Mutations in a nanobody directed at a bacterial DUF5659 domain-containing protein

The site on this DUF5659 domain-containing protein poses a problem of mixed chemistry. Nonpolar helical side chains lie near a glycine-rich turn, which offers mostly backbone, and near acidic groups that are costly to bury without a partner. A binder must accommodate all three.

Target sequence: MAASSLETTDIFRGAFFMCMGGDLADIRFRTNGKQIATFSFTGEDLQKHDLAYRNGRALVNPLQFREALNHLRDILFERLRKQQSQRNEMRYDRKRKDKRHQAYSRY

Starting nanobody: QVQLQESGGGLVQPGGSLRLSCAASGFTSNIWMMRWYRQAPGEEREFVAFILWRLGGTNYADSVKGRFTISRDNGKNTLYLQMNSLKPEDTAVYFCVADDRSGNKSWGQGTQVTVSS

Predicted structure:
């Protein structure tokens, strides 16, 4: 399959790719400082869709875009929860009771 | 979890038509998107079409545009693929796929479409 692949840290751009039939293949988190999510997409003609997006020529139904954005955000949030749980398990340290988890914000 | 069952495949002559169905059950209210994929022997799976489940936006692979129509009946939780002007290169196992709002994918078992004279 000659599917193209694109990565982005921009969740709005990712939502657009989903509206164009892009398939979310992976979310990776950087461990270098802050948590930054990189979304990896595959699909037909993603580079052409991306070019239209960057040039201000993309057309999308606004309700479909909003739904895609909410969907992608929900997936991201679920992945962040799993990652935090795994980190807490690995940091099996009873010496100090630190403040937890500061970034469980909805939205 | 969504469970999917395809039907409607078969043998058809070139130029003929078939209509595939995919019945969804389980947590169908959580479906975000439904898709059709196909896989010919010795080949990788190929995207055919998708439909955004609530709002109905559709898109098609270039190879099937104008010949195939994806649709759904939300009341019956059923996805359809109308395939017209069938060609031998459309021969494949066709799979129904559901993406839910939690990021899970569910795949059907597939239905065989054979286009041969």
């Amino acid at each position: 399959m000659a599917a193209s692949s694109l990565e982005t840290t921009d969740i709005f751009r990712g939502a657009f790719f989903m509206c164009m039939g892009g398939d979310l293949a992976d979310i990776r988190f950087r461990t270098n400082g802050k948590q930054i999510a990189t979304f990896s997409f595959t699909g037909e003609d993603l580079q052409k869709h991306d070019l239209a997006y960057r040039n201000g020529r993309a057309l999308v139904n606004p309700l479909q875009f909003r739904e895609a954005l909410n969907h992608l955000r929900d997936i991201l949030f679920e992945r962040l929860r799993k990652q935090q749980s795994q980190r807490n398990e690995m940091r099996y340290d009873r010496k100090r009771k630190d403040k937890r988890h500061q970034a469980y914000s909805r939205y | 979890q969504v469970q999917l069952q395809e039907s409607g495949g078969g043998l058809v002559q070139p130029g003929g038509s078939l209509r595939l169905s995919c019945a969804a059950s389980g947590f169908t209210s959580n479906i975000w998107m439904m898709r059709w994929y196909r896989q010919a022997p010795g080949e990788e799976r190929e995207f055919v079409a998708f439909i955004l489940w609530r709002l109905g936006g559709t898109n098609y692979a270039d190879s099937v545009k104008g010949r195939f129509t994806i649709s759904r009946d939300n009341g019956k939780n059923t996805l359809y693929l109308q395939m017209n002007s069938l060609k031998p290169e459309d021969t494949a196992v066709y799979f129904c796929v559901a993406d839910d709002r939690s990021g899970n994918k569910s795949w059907g078992q597939g239905t065989q479409v054979t286009v041969s004279s």

Residues are numbered sequentially along each chain, without an antibody numbering scheme. All structures and outcomes described here come from computed models assessed at the interface, and none is measured.

In the starting design, the first lead, binder Trp32 rests against target Met18, Glu67, Ala68 and His71. The binder's Phe50, Leu52 and Leu55 cover target Met20, Gly21, Leu63 and Gln64. Binder Arg54 and Arg101 pair with target Glu67, and binder Lys105 with target Asp23. Each variant is made from the current lead, and mutations always refer to the nanobody.

1. F50Y with G57N, both in CDR2, scores level with the current lead, which stays. Tyr50 gains hydrogen bonds to target Gln64 and the Cys19 backbone, and Asn57 packs against Gln64. Binder Arg54, however, loses its salt bridge to target Glu67, so gains and losses may cancel.

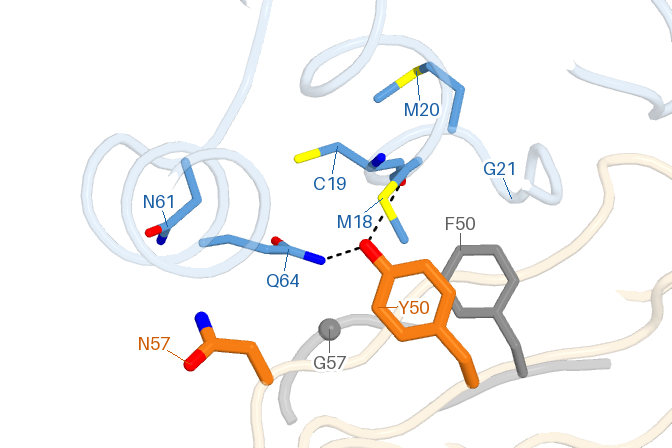
F50Y and G57N near target Cys19, Gly21 and Gln64, with old side chains gray, new ones orange and target residues blue. Each close-up shows one of several predicted models, with close polar atoms joined by dashes; the text follows the consensus of the predictions, so the two can differ.

2. R35E with F50Y scores below the current lead. No reliable pose emerges. Arg35, in CDR1, lies at the edge of target Gly21, Gly22 and Asp23, where a glutamate would plausibly be repelled by the aspartate.

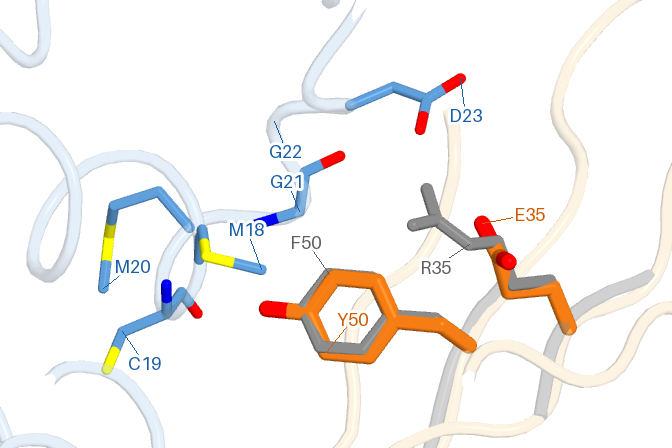
R35E and F50Y laid onto the earlier pose, near target Gly21, Gly22 and Asp23.

3. Pairing F50Y with K105Y gives a score below the current lead. The placement is again uncertain. Tyrosine cannot reproduce the salt bridge from CDR3 Lys105 to target Asp23, a possible cause given that Tyr50 is tolerated in variant 1.

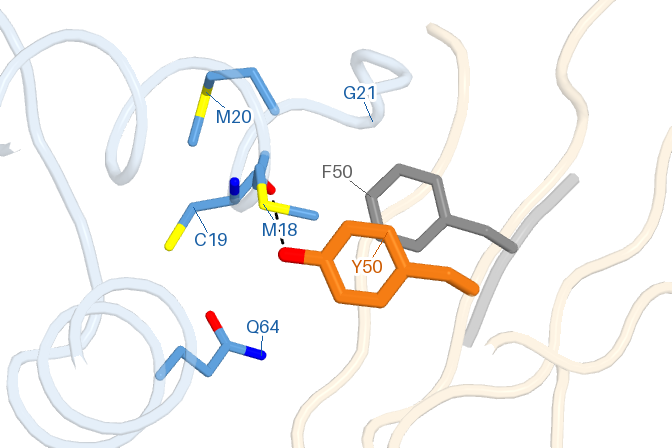
F50Y beside target Cys19, Met20, Gly21 and Gln64.

4. The variant carrying G57R and D100E scores below the current lead. Binder Gly57 only grazes target Gln64, and Asp100 only grazes target His71. Both replacements are larger, but without a dependable pose the contacts offer no explanation.

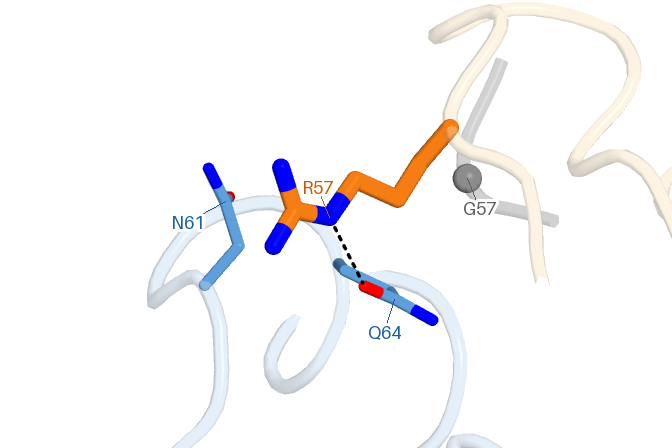
G57R near target Asn61 and Gln64.

5. T58S with R101K scores above the current lead and replaces it. Position 58, in CDR2, has no stable target contact before or after. In CDR3, Lys101 trades the arginine's salt bridge to target Glu67 for packing and a backbone hydrogen bond with His71, while binder Leu52 gains contact with target Cys19. The lysine is the likelier contributor, although it is not tested alone.

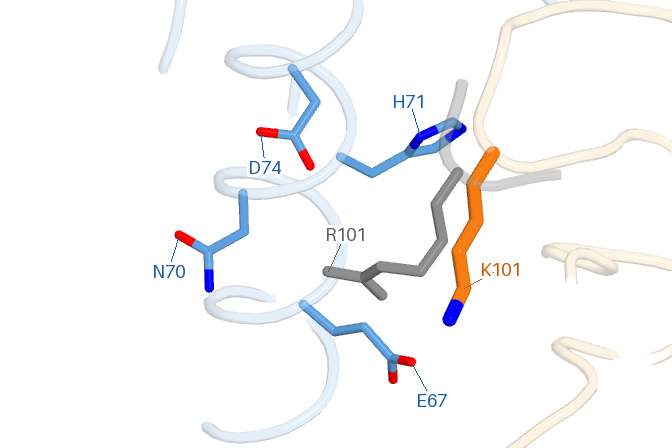
R101K near target Glu67 and His71.

6. W32F with D100T scores below the current lead. The smaller CDR1 ring keeps target Glu67 and His71 but gives up Met18 and Ala68, and Thr100 remains marginal to His71. Binder Leu52 also leaves target Cys19. Reduced nonpolar coverage may account for the decline.

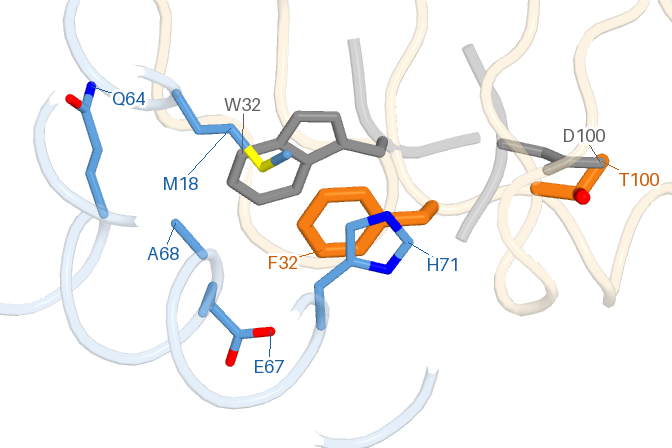
W32F and D100T with target Met18, Glu67, Ala68 and His71.

7. Combining W32F with F50M leaves the score about unchanged, and the current lead is retained. Here Phe32 keeps the tryptophan's target partners, so phenylalanine can evidently fill this position in some contexts. Met50 retains target Gly21 but loses Met20, while binder Met33 moves from target Gly21 to Met18.

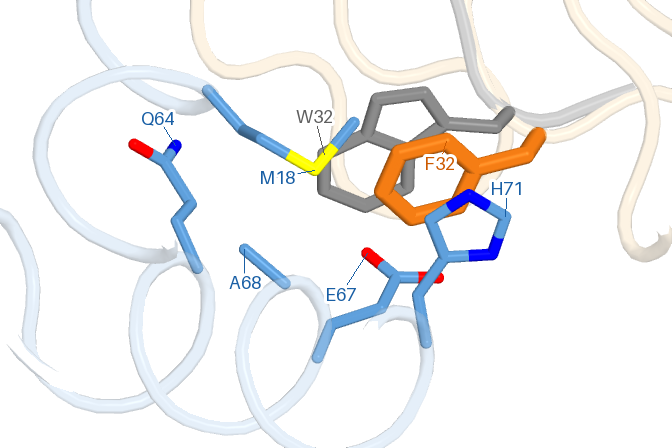
W32F among target Met18, Glu67, Ala68 and His71.

8. R54H with L55D scores far below the current lead. The complex cannot be placed with confidence. These CDR2 mutations remove the arginine that pairs with target Glu67 and the leucine that covers Leu63 and Gln64. A carboxylate beside a nonpolar patch and a glutamate is probably unfavorable.

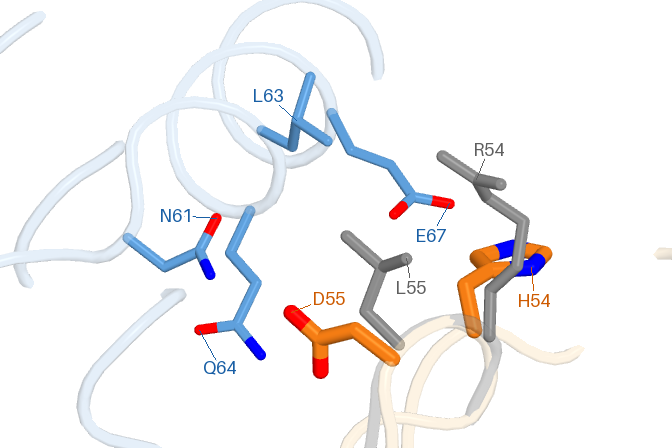
R54H and L55D laid onto the earlier pose, near target Leu63, Gln64 and Glu67.

9. With F50I and L52I, the score falls far below the current lead. No credible pose is found. The original residues cover target Cys19, Met20, Gly21 and Gln64. Isoleucine is also hydrophobic but branches next to the backbone, which suggests that shape matters on this surface.

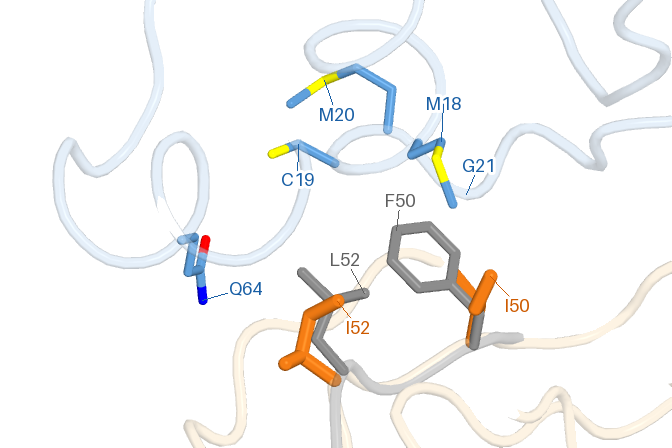
F50I and L52I laid onto the earlier pose, near target Cys19, Met20, Gly21 and Gln64.

10. L55W with D99S scores above the current lead, and both mutations are carried forward. Trp55 preserves packing on target Leu63 and Gln64 and adds a hydrogen bond to Glu67. In CDR3, Ser99 hydrogen-bonds to target Asp23, where Asp99 had placed a like charge. Relief of that repulsion and the larger ring could each contribute.

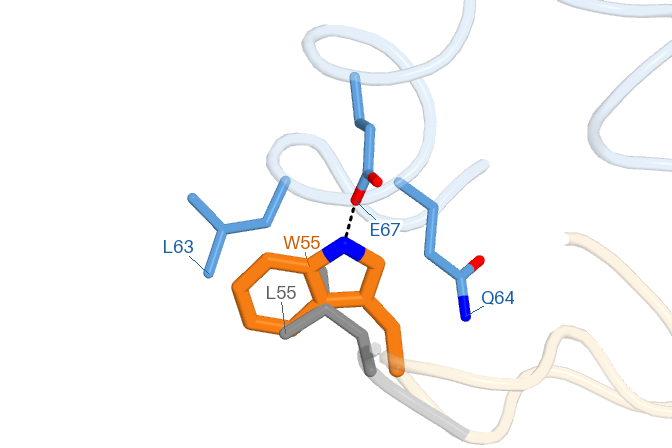
L55W against target Leu63, Gln64 and Glu67.

11. L52F with S99L scores below the current lead. The pose shifts, with Phe52 contacting target Gln64 and Glu67 instead of Cys19 and Gln64, and binder Phe50 leaving target Met20. Leu99 forfeits the hydrogen bond to target Asp23 and finds no lasting contact. Either the added bulk or the lost polar group may be responsible.

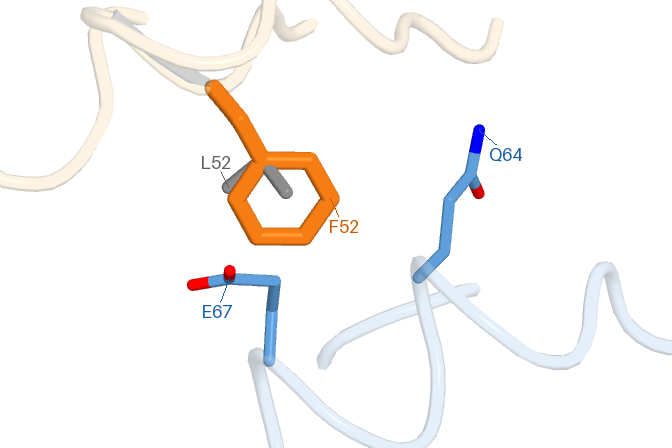
L52F near target Gln64 and Glu67, with the old binder laid onto the new pose.

12. For W55G with G57L, the score is about equal to that of the current lead, which remains. Gly55 abandons the tryptophan's packing and hydrogen bond, while Leu57 only brushes target Cys19, Met20 and Gln64. The contacts do not explain this tolerance, but a large residue at 55 appears dispensable in this combination.

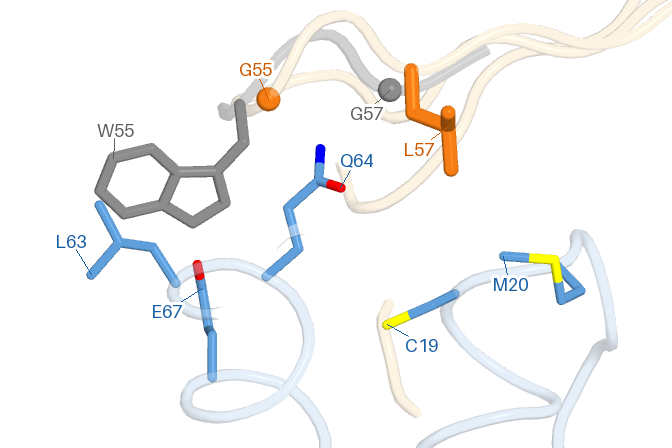
W55G and G57L near target Cys19, Met20, Leu63, Gln64 and Glu67.

13. R54K with G56H, both in CDR2, scores below the current lead. Lys54 forms a salt bridge with target Glu67, which Arg54 by now hardly reaches, and His56 stays peripheral to target Gln64. The contacts do not account for the decline, though losing glycine may restrict the loop.

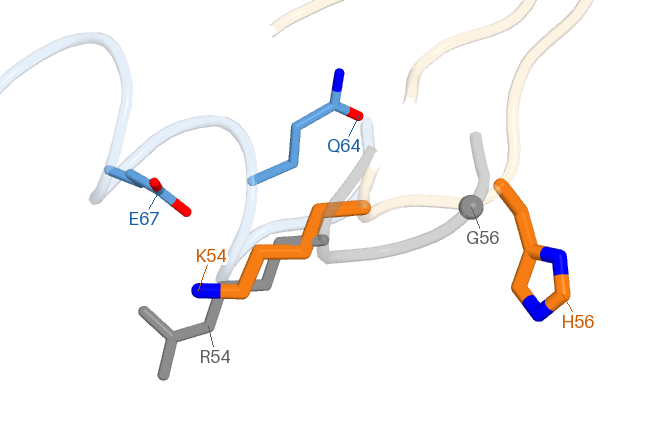
R54K and G56H near target Gln64 and Glu67.

14. L52H with R54I gives a score far below the current lead. His52 keeps target Cys19 and hydrogen-bonds to the Met18 backbone, but loses Gln64. Ile54 has no consistent target contact. The new bond seemingly cannot offset poorer packing or the loss of positive charge near target Glu67.

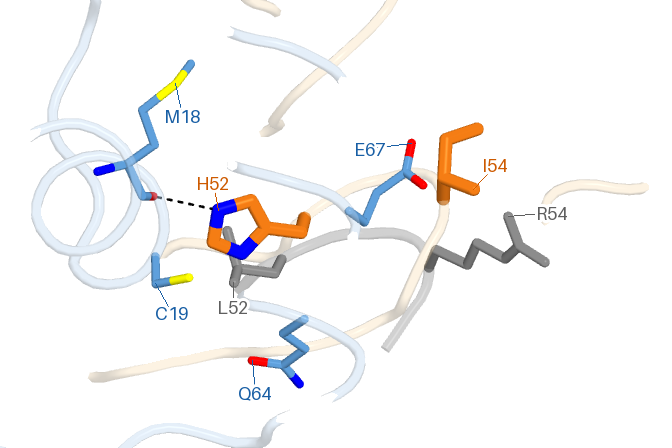
L52H and R54I near target Met18, Cys19, Gln64 and Glu67.

15. The R35N and L52I variant scores far below the current lead. Its pose is unresolved. In the lead, Arg35 now forms a salt bridge with target Asp23, which neutral asparagine cannot make. Ile52 is shared with variant 9, so both mutations are suspect.

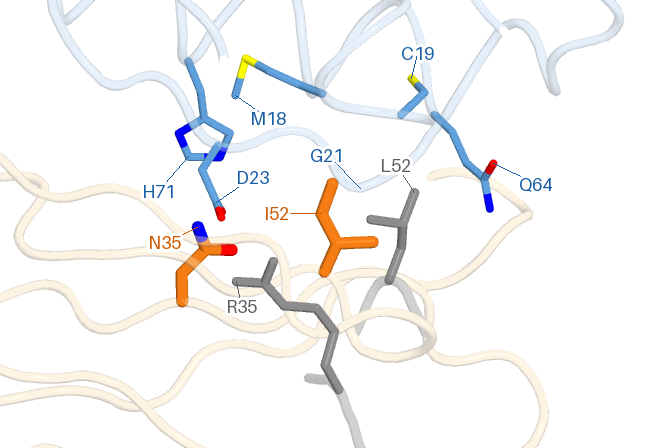
R35N and L52I near target Cys19, Gly21, Asp23 and Gln64.

16. L52W with G57H scores far below the current lead. Trp52 leaves target Cys19 to lie on Gln64, Glu67 and Ala68, and His57 packs on Gln64. The pose moves, and binder Ser99 loses its bond to target Asp23. As in variant 11, a large ring at 52 seems to displace the nanobody.

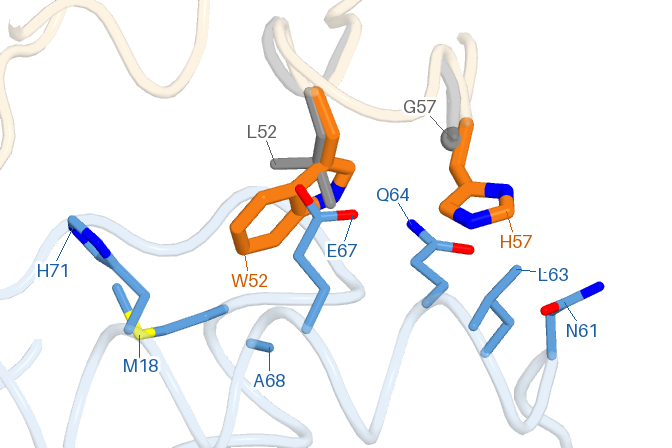
L52W and G57H near target Gln64, Glu67 and Ala68, with the old binder laid onto the new pose.

17. R35K with W55F scores above the current lead and succeeds it. Lys35 keeps the salt bridge to target Asp23 and adds a hydrogen bond to the Gly21 backbone. Phe55 still covers target Leu63 and Gln64, without the bond to Glu67. Binder Trp32 regains target His71 and binder Arg54 packs on Glu67 again, although Ser99 loses its hydrogen bond. A better overall fit is plausible, but neither mutation can be credited alone.

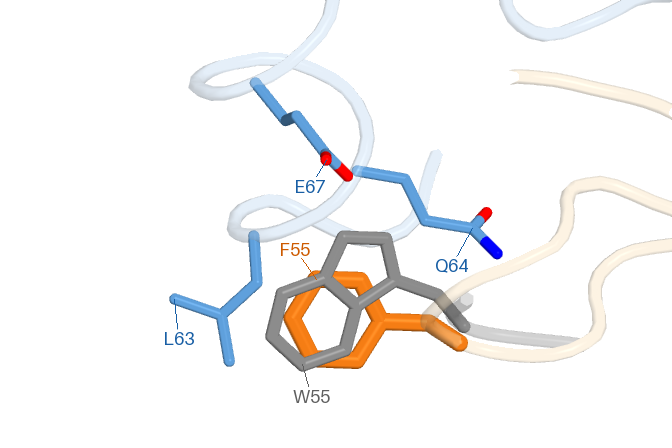
W55F against target Leu63, Gln64 and Glu67.

Variant 17 is the best design overall, carrying R35K, L55F, T58S, D99S and R101K. It scores far above the start, and its predicted interface is moderately confident.

Final nanobody: QVQLQESGGGLVQPGGSLRLSCAASGFTSNIWMMKWYRQAPGEEREFVAFILWRFGGSNYADSVKGRFTISRDNGKNTLYLQMNSLKPEDTAVYFCVASDKSGNKSWGQGTQVTVSS

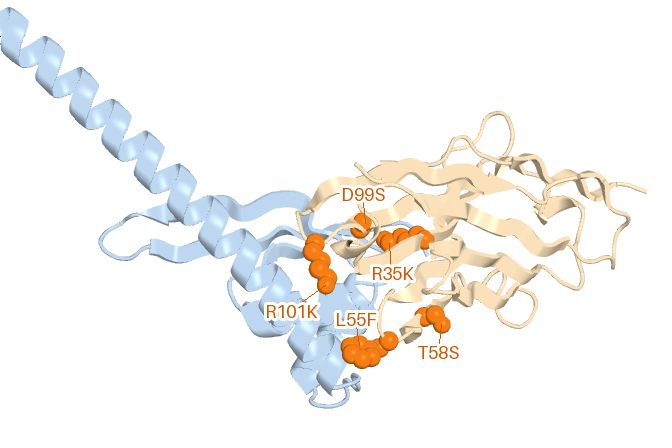
The final complex, with the target pale blue, the nanobody pale orange and side chains that differ from the start as orange spheres.

The predictions favor a hydrophobic center flanked by positive charge. The center uses an aromatic residue at binder position 32 against target Met18, Glu67, Ala68 and His71, Phe50 over target Met20 and Gly21, and Leu52 between target Cys19 and Gln64. Position 52 looks the most restrictive, since every replacement scores lower, though always alongside another mutation. Phe55 suits target Leu63 and Gln64, but this position appears more permissive.

Near target Asp23, the models favor lysines at binder positions 35 and 105 and a small neutral residue at 99. Near target Glu67 and His71, they favor Arg54 and Lys101, the latter pairing with Glu67 in the final design. They argue against acidic residues beside either target carboxylate, and against β-branched, polar or bulky replacements for Leu52. An added hydrogen bond or salt bridge does not by itself ensure stronger predicted binding.